User: What surface does this 70-residue minibinder cover on its target, a tetratricopeptide repeat domain protein from Aphanothece sacrum?

Target: MIYEIILNKTPEVEELEQKNAELTLIETELIQKELELTTLHAELHTFELDYLQIVGNCNTADYWRLKGNNFFIIEAYEEAILAYDKALAIQPNDEMTWTNRAKILGKLNRYEDAIYSYDRVLEINPDNYEAWCLKSHYNLVKFLLFNDSKIKKDIKI

Starting binder: MTKDERFKKRAEEFPEEFEEIADRYEEAQEDYYAGVDPEELEEKFEKVDEMQEEFDEDQKEFLKGLRAER

Predicted complex (target, then binder):
């Protein structure tokens, strides 16, 4: 009360300055909690997968996506694709899941399937520049593998 | 031009470059079936091979640039 009178500011200016200070404190706290949340998500993630598997309640898009990511990390690529397919059957508009599926298919030399997955990525996010680049790459590789060896052998260059 | 606009422009060029390489290869293939001289065909396929190497190099550099901006 007395301090407000001493400051000789309009009520509107004083209120804005106080709100700005509060926003600064909240922003700092938010950054700290984001770090804590990342750590907790990793731990909870592991527990959720174990719990859902035990109780047989593991038919959500998030469960299958997380399972696919774990298979991807350990390079169990065929299992990762199967898990991603189950996730995408439930939630087909998941850019990251389509992207991870496409990357694995490229590693397996399944170029047509990789291109299909990148097409789904581009339908969701046309500004995914990596998907444009890799789609074009796999189109060229697939095209050349189909056509290249027969004719070049015949002209014996 | 901003960095994002440069990446967008370059990314949009890759499909066009692929189509040009494919068109040149198909033209050389048609010439082969039409009985064109093997020496002329060799030159056309060498040009396609050169374009393929440039395409691959450009894509590697693009992806490196894209990841460096993250």

Expert: Its two helices cover a largely hydrophobic helical stretch near the target's C-terminus, from Tyr129 through Leu140 and Phe143, and continue onto the loop carrying Ile151 and Ile155. All structures here, and all verdicts on whether binding rises, falls or holds, are computed rather than measured.

User: What does E12L do, in the binder's first helix?

Expert: It is predicted to stabilize the complex. Glu12 has no lasting target contact, whereas leucine rests against the target's Trp132, plausibly shielding that ring from water. Binder Lys8 also gains a salt bridge to target Asp127. This mutant becomes the incumbent, the best design so far, on which further mutations are made.

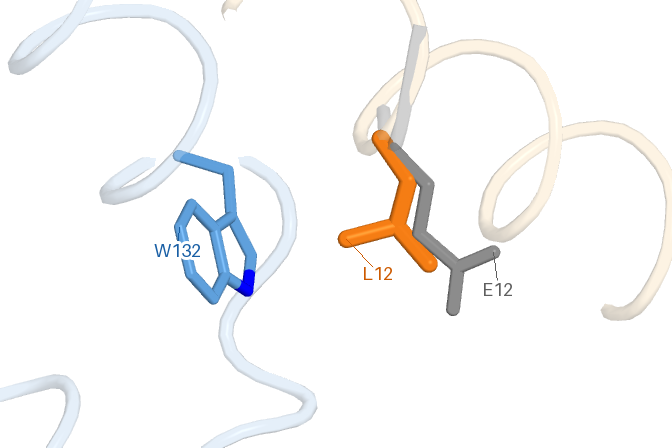
E12L beside target Trp132, with the old side chain gray, the new one orange and target residues blue. The close-ups each come from a single predicted structure, whose polar contacts are dashed; the description keeps to bonds found in a majority of the models.

User: What about F45L/R70Q, in the second helix and the tail?

Expert: This mutant ranks far lower, with no reliable binding arrangement. Binder Phe45 touches the target's Ile151, Lys152 and Ile155, while Arg70 has no persistent partner in the incumbent. Losing the ring is the likelier cause, though the pair cannot establish that.

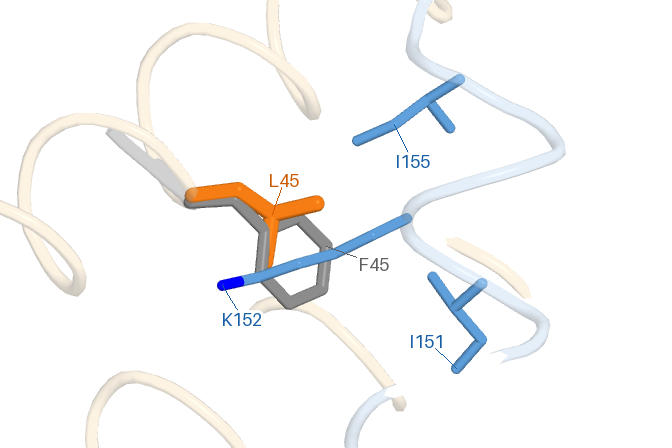
F45L overlaid on the incumbent's pose, with target Ile151, Lys152 and Ile155.

User: And L12E/G65D?

Expert: The pair is predicted to destabilize the complex. Restoring glutamate removes the contact with target Trp132 and the bridge to Asp127, consistent with leucine's earlier benefit. Binder position 65, in the second helix, stays clear of the target either way, and its contribution is unknown.

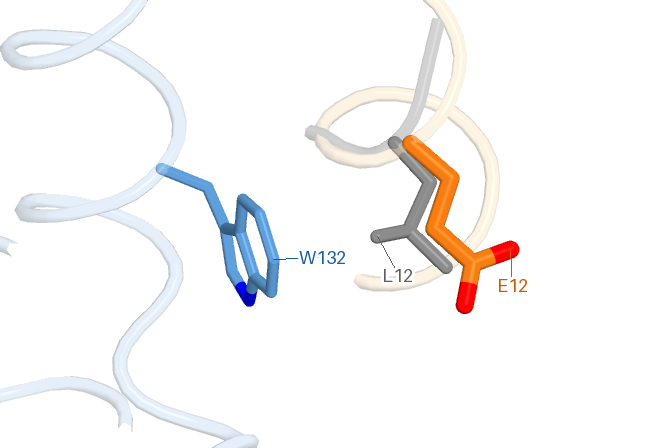
L12E beside target Trp132.

User: How does R70M fare?

Expert: It ranks about the same, so the incumbent stays. Neither arginine nor methionine at the binder's tip holds a steady contact.

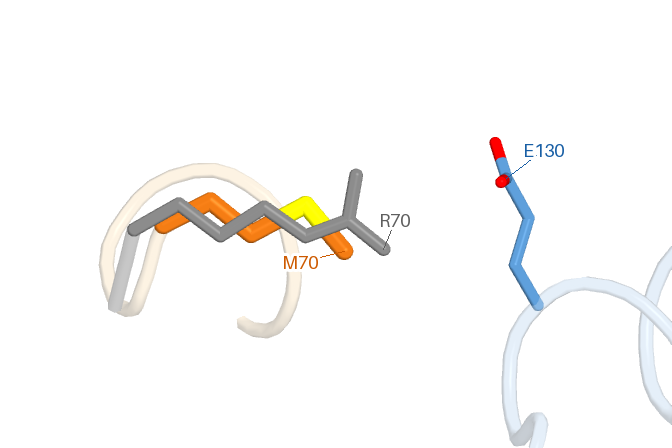
R70M with target Glu130.

User: And Y25F, in the first helix?

Expert: It ranks lower. Both rings lie against the target's Phe143 and Asn147, but only tyrosine can hydrogen-bond to the Asn147 backbone. That lost bond probably explains the drop.

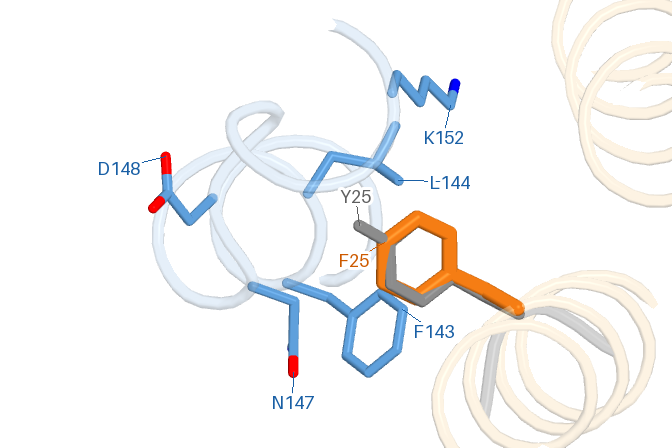
Y25F among target Phe143, Leu144, Asn147, Asp148 and Lys152.

User: What happens with Q29L/Y32K/D49E/Q59Y, across both helices?

Expert: Together they are predicted to destabilize the complex greatly, leaving its geometry uncertain. In the incumbent, binder Gln29 and Tyr32 touch target Ile151, Tyr32 hydrogen-bonds to Asp154, Asp49 pairs with Lys152, and Gln59 hydrogen-bonds to His137 and the Cys133 backbone. With all these disturbed, no single mutation can be blamed.

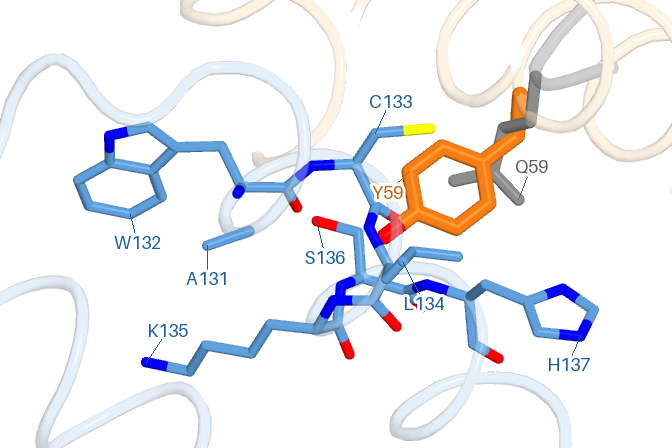
Q59Y overlaid on the incumbent's pose, near target Cys133, Ser136 and His137.

User: What about F18V/Y32P, both in the first helix?

Expert: The mutant ranks much lower and cannot be placed with confidence. Binder Phe18 spans the target's Asn139, Leu140 and Phe143, a patch valine may be too small to cover. Proline removes Tyr32's contacts with target Ile151 and Asp154 and tends to break helices.

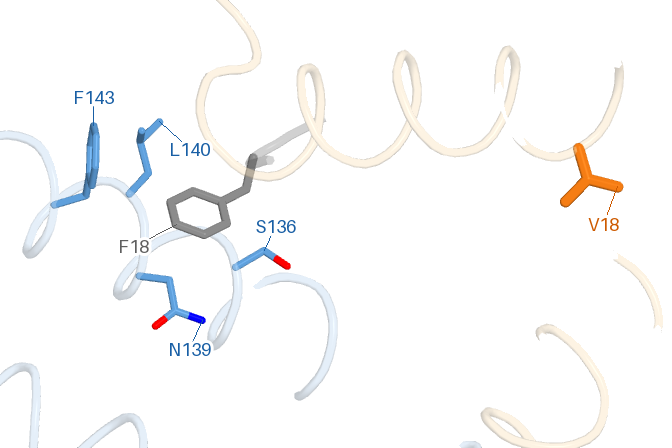
F18V overlaid on the incumbent's pose, with target Ser136, Asn139, Leu140 and Phe143.

User: And E26L/F45W, one in each helix?

Expert: This pair ranks higher and becomes the incumbent. Binder Leu26 meets target Phe143 as glutamate did, but offers the ring a nonpolar neighbor. Trp45 keeps contact with target Lys152 and Ile155, though not Ile151. Either mutation could supply the gain, which comes despite lost hydrogen bonds to target Asp154 and His137.

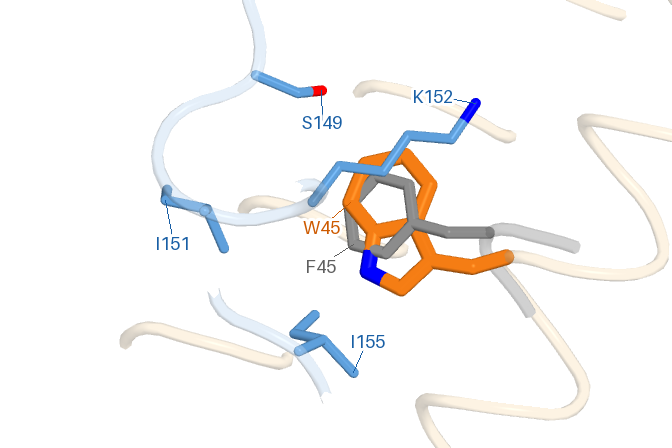
F45W with target Ser149, Ile151, Lys152 and Ile155.

User: How does D4S/F7Y/Q29H/Y33W do, along the first helix?

Expert: It is predicted to destabilize the complex. Binder Ser4 only grazes target Tyr129, losing aspartate's hydrogen bond, and Trp33 gives up tyrosine's contact with target Ile151. Tyr7 and His29 retain their respective contacts with those two residues, so the losses at 4 and 33 are the more natural suspects.

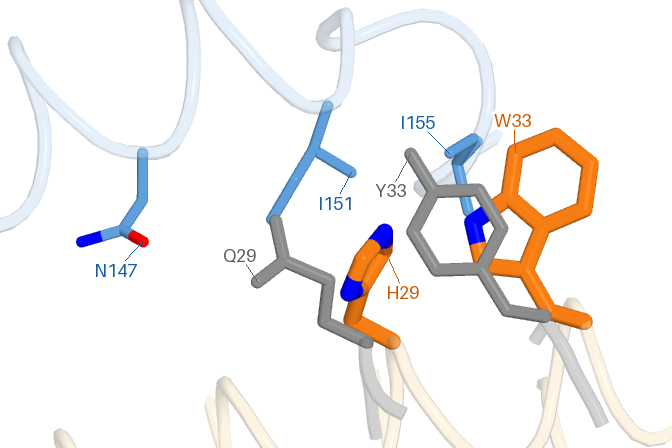
Q29H and Y33W near target Asn147, Ile151 and Ile155.

User: What about A22P/Y25R?

Expert: It ranks far lower, with no dependable placement. Binder Ala22 and Tyr25 both meet target Phe143, and Tyr25 also reaches Leu144 and Asn147. Proline could distort the first helix here, while arginine trades a flat ring for a flexible, charged chain.

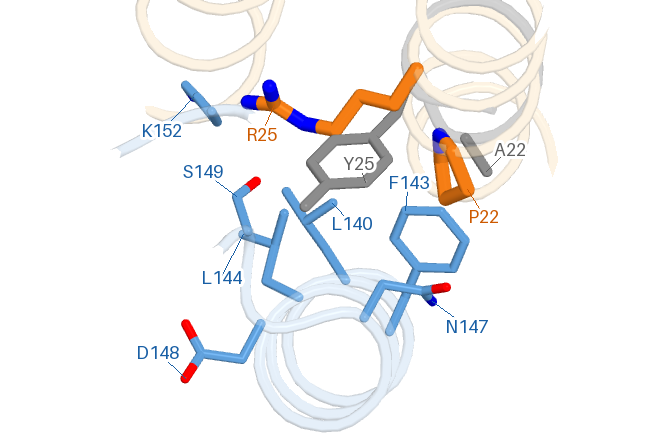
A22P and Y25R overlaid on the incumbent's pose, near target Phe143, Leu144 and Asn147.

User: And Y25F on the present incumbent?

Expert: Again it ranks lower. The ring still touches target Phe143, Leu144 and Asn147, but the backbone hydrogen bond disappears. Binder Gln59 regains its bond to target His137, apparently without compensating.

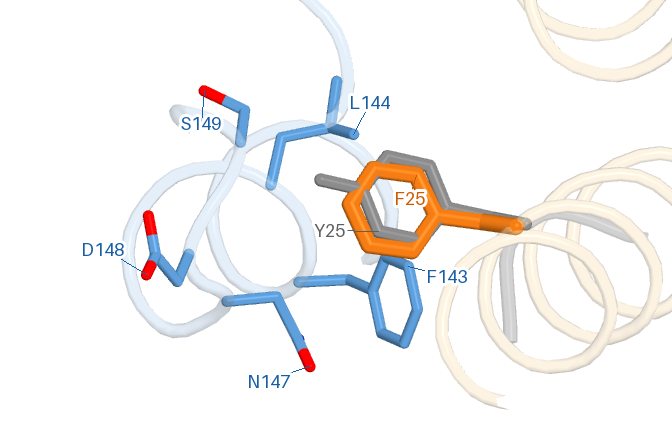
Y25F among target Phe143, Leu144, Asn147 and Asp148.

User: What does E46D do, in the second helix?

Expert: Predicted stability is essentially unchanged, and the mutation is not kept. Aspartate forms a salt bridge with target Lys156 that glutamate lacks, but charge pairs often yield little when water competes for them.

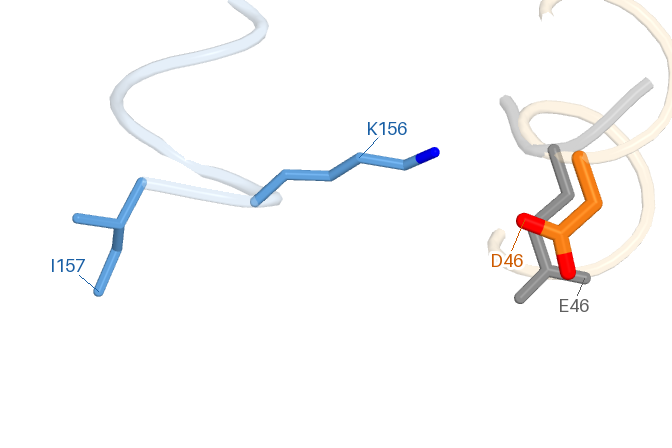
E46D beside target Lys156 and Ile157.

User: And F55I/D56I/L66K/R70Y, toward the binder's C-terminus?

Expert: A large destabilization is predicted, and the binding geometry is unresolved. Binder Phe55 covers target Ser136 and Leu140, Asp56 brushes His137, Leu66 lies against Tyr129 and Glu130, and Arg70 pairs with Glu130 in this incumbent. Losing hydrophobic coverage at 55 and 66 is a plausible, untested explanation.

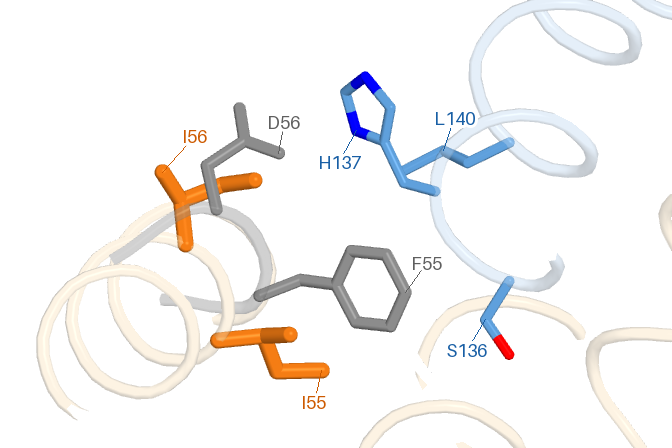
F55I and D56I overlaid on the incumbent's pose, with target Ser136, His137 and Leu140.

User: How about E46D/D56E/Q59T/E69A, along the second helix?

Expert: The combination is predicted to stabilize the complex, and all four carry forward. Binder Asp46 bridges to target Lys156, while Glu56 and Ala69 have no lasting contacts. Thr59 stays against target Cys133 but drops glutamine's backbone hydrogen bond and His137 contact. Binder Phe55 now reaches His137, and Leu63 reaches Leu134, perhaps because the helix settles better. Since E46D alone was neutral, the others probably matter, but credit cannot be divided.

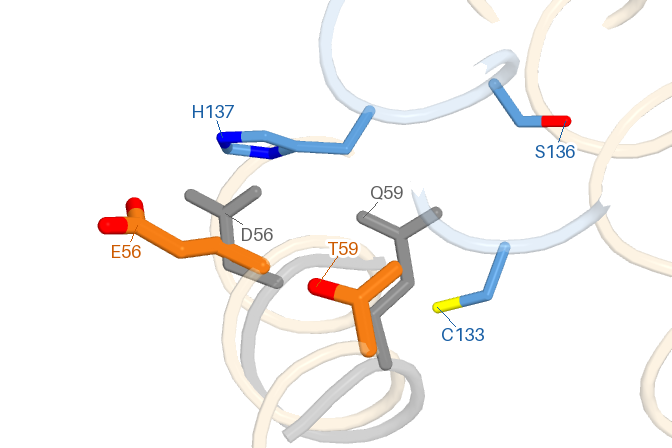
Q59T and D56E near target Cys133, Ser136 and His137.

User: What happens with D4W/A11T/P15I/L26E, in the first helix?

Expert: The mutant ranks far lower and has no trustworthy fit. Binder Asp4 and Ala11 contact target Tyr129, Pro15 meets Trp132, and Leu26 meets Phe143. Bulkier side chains may crowd the first two rings, and glutamate returns a charge beside the third.

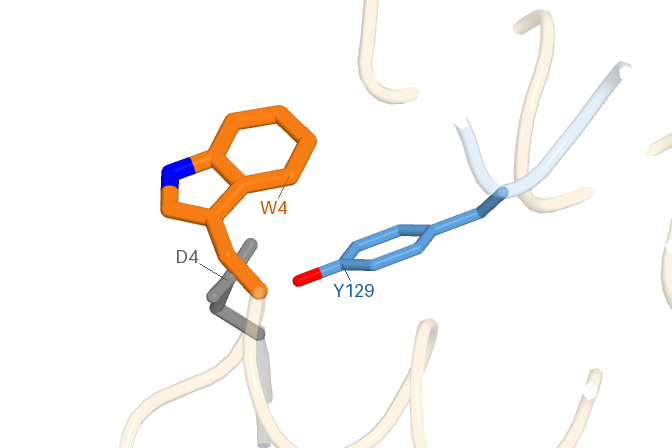
D4W overlaid on the incumbent's pose, beside target Tyr129.

User: And W45L?

Expert: This single mutation is predicted to destabilize the complex severely. Binder Trp45 rests on target Ile155, but the mutant is modelled in a different pose, with Leu45 against the target's distant Glu29 and Leu30. Both mutants with leucine here fare badly, suggesting that an aromatic ring helps anchor this end.

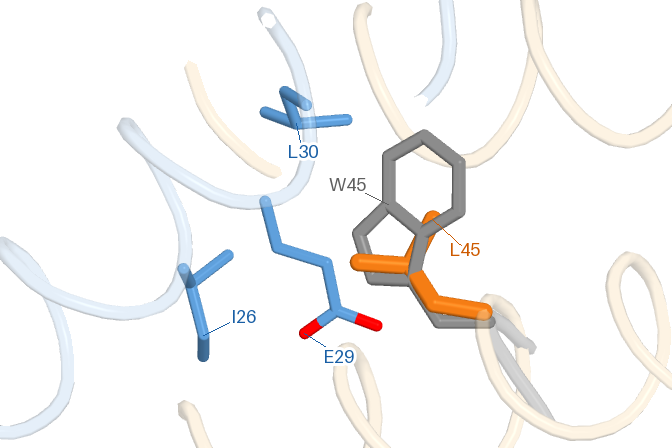
W45L with the incumbent overlaid on the mutant's pose, near target Ile26, Glu29 and Leu30.

User: What about F14W/P15Y/F18Q/Y32W, in the first helix?

Expert: It ranks much lower, and no clear arrangement emerges. Binder Phe14, Pro15 and Tyr32 touch target Cys133, Trp132 and Ile155 respectively, and their larger replacements may not fit. Glutamine also puts a polar group where Phe18 covers target Leu140 and Phe143.

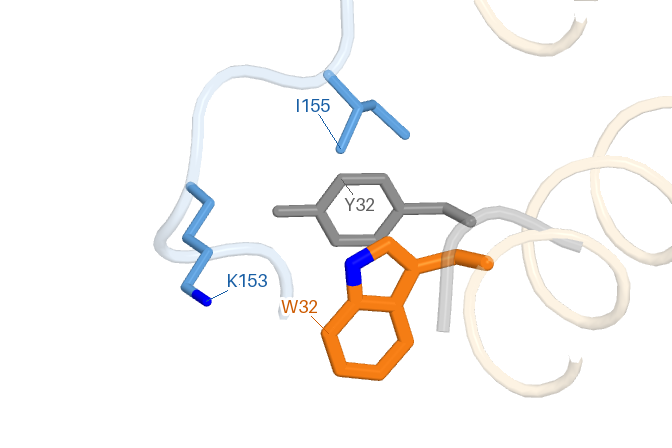
Y32W overlaid on the incumbent's pose, near target Lys153 and Ile155.

User: And L12M/F18W/L26Q/F62L, across both helices?

Expert: These are predicted to destabilize the complex substantially. Binder Met12 keeps target Trp132 and adds Tyr129, but Trp18 trades Phe143 for Ser136, and Gln26 loses Phe143 too. Leu62 retains target Cys133 while losing Tyr129, as does binder Phe7 with its only partner, Tyr129. Thinner coverage of Phe143 and Tyr129 may account for the fall.

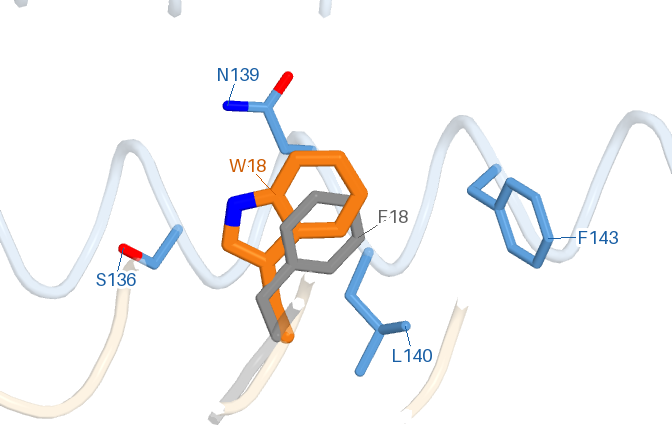
F18W among target Ser136, Asn139, Leu140 and Phe143.

User: Which design is best overall, and what does this target want?

Expert: The best carries E12L/E26L/F45W/E46D/D56E/Q59T/E69A. It ranks far higher than the start and has a confidently predicted interface.

Final binder: MTKDERFKKRALEFPEEFEEIADRYLEAQEDYYAGVDPEELEEKWDKVDEMQEEFEEDTKEFLKGLRAAR

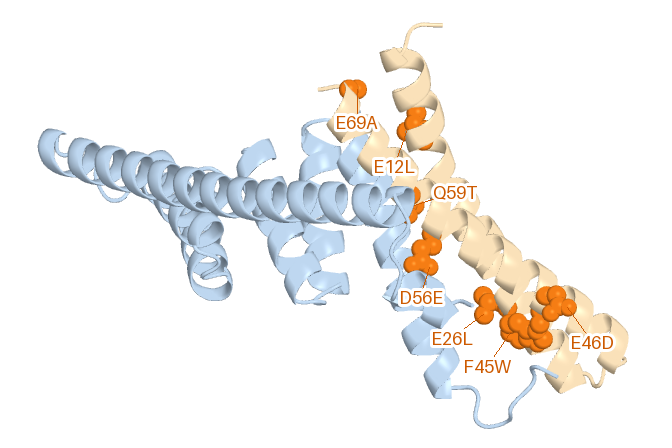
The final complex, target pale blue and binder pale orange, with side chains that differ from the start as orange spheres.

The predictions favor nonpolar coverage of the target's rings, secured by a few polar bonds. Single mutations give the clearest evidence: binder Leu12 against target Trp132, tryptophan rather than leucine at 45 against Ile155, and tyrosine at 25, whose hydrogen bond goes to target Asp148 in the final model.

Grouped mutations, less conclusively, support keeping binder Phe18, Ala22 and Leu26 around target Phe143, Phe55 over Leu140, and Asp4, Phe62 and Leu66 around Tyr129. Compact Thr59 is compatible with the surface at target Cys133. Altering binder position 70 or adding a salt bridge from 46 makes little predicted difference alone.

The predictions argue against removing Tyr25's hydroxyl or the ring at 45. More tentatively, they disfavor replacing Phe18, introducing prolines into the first helix, and adding bulk at binder positions 11 and 15.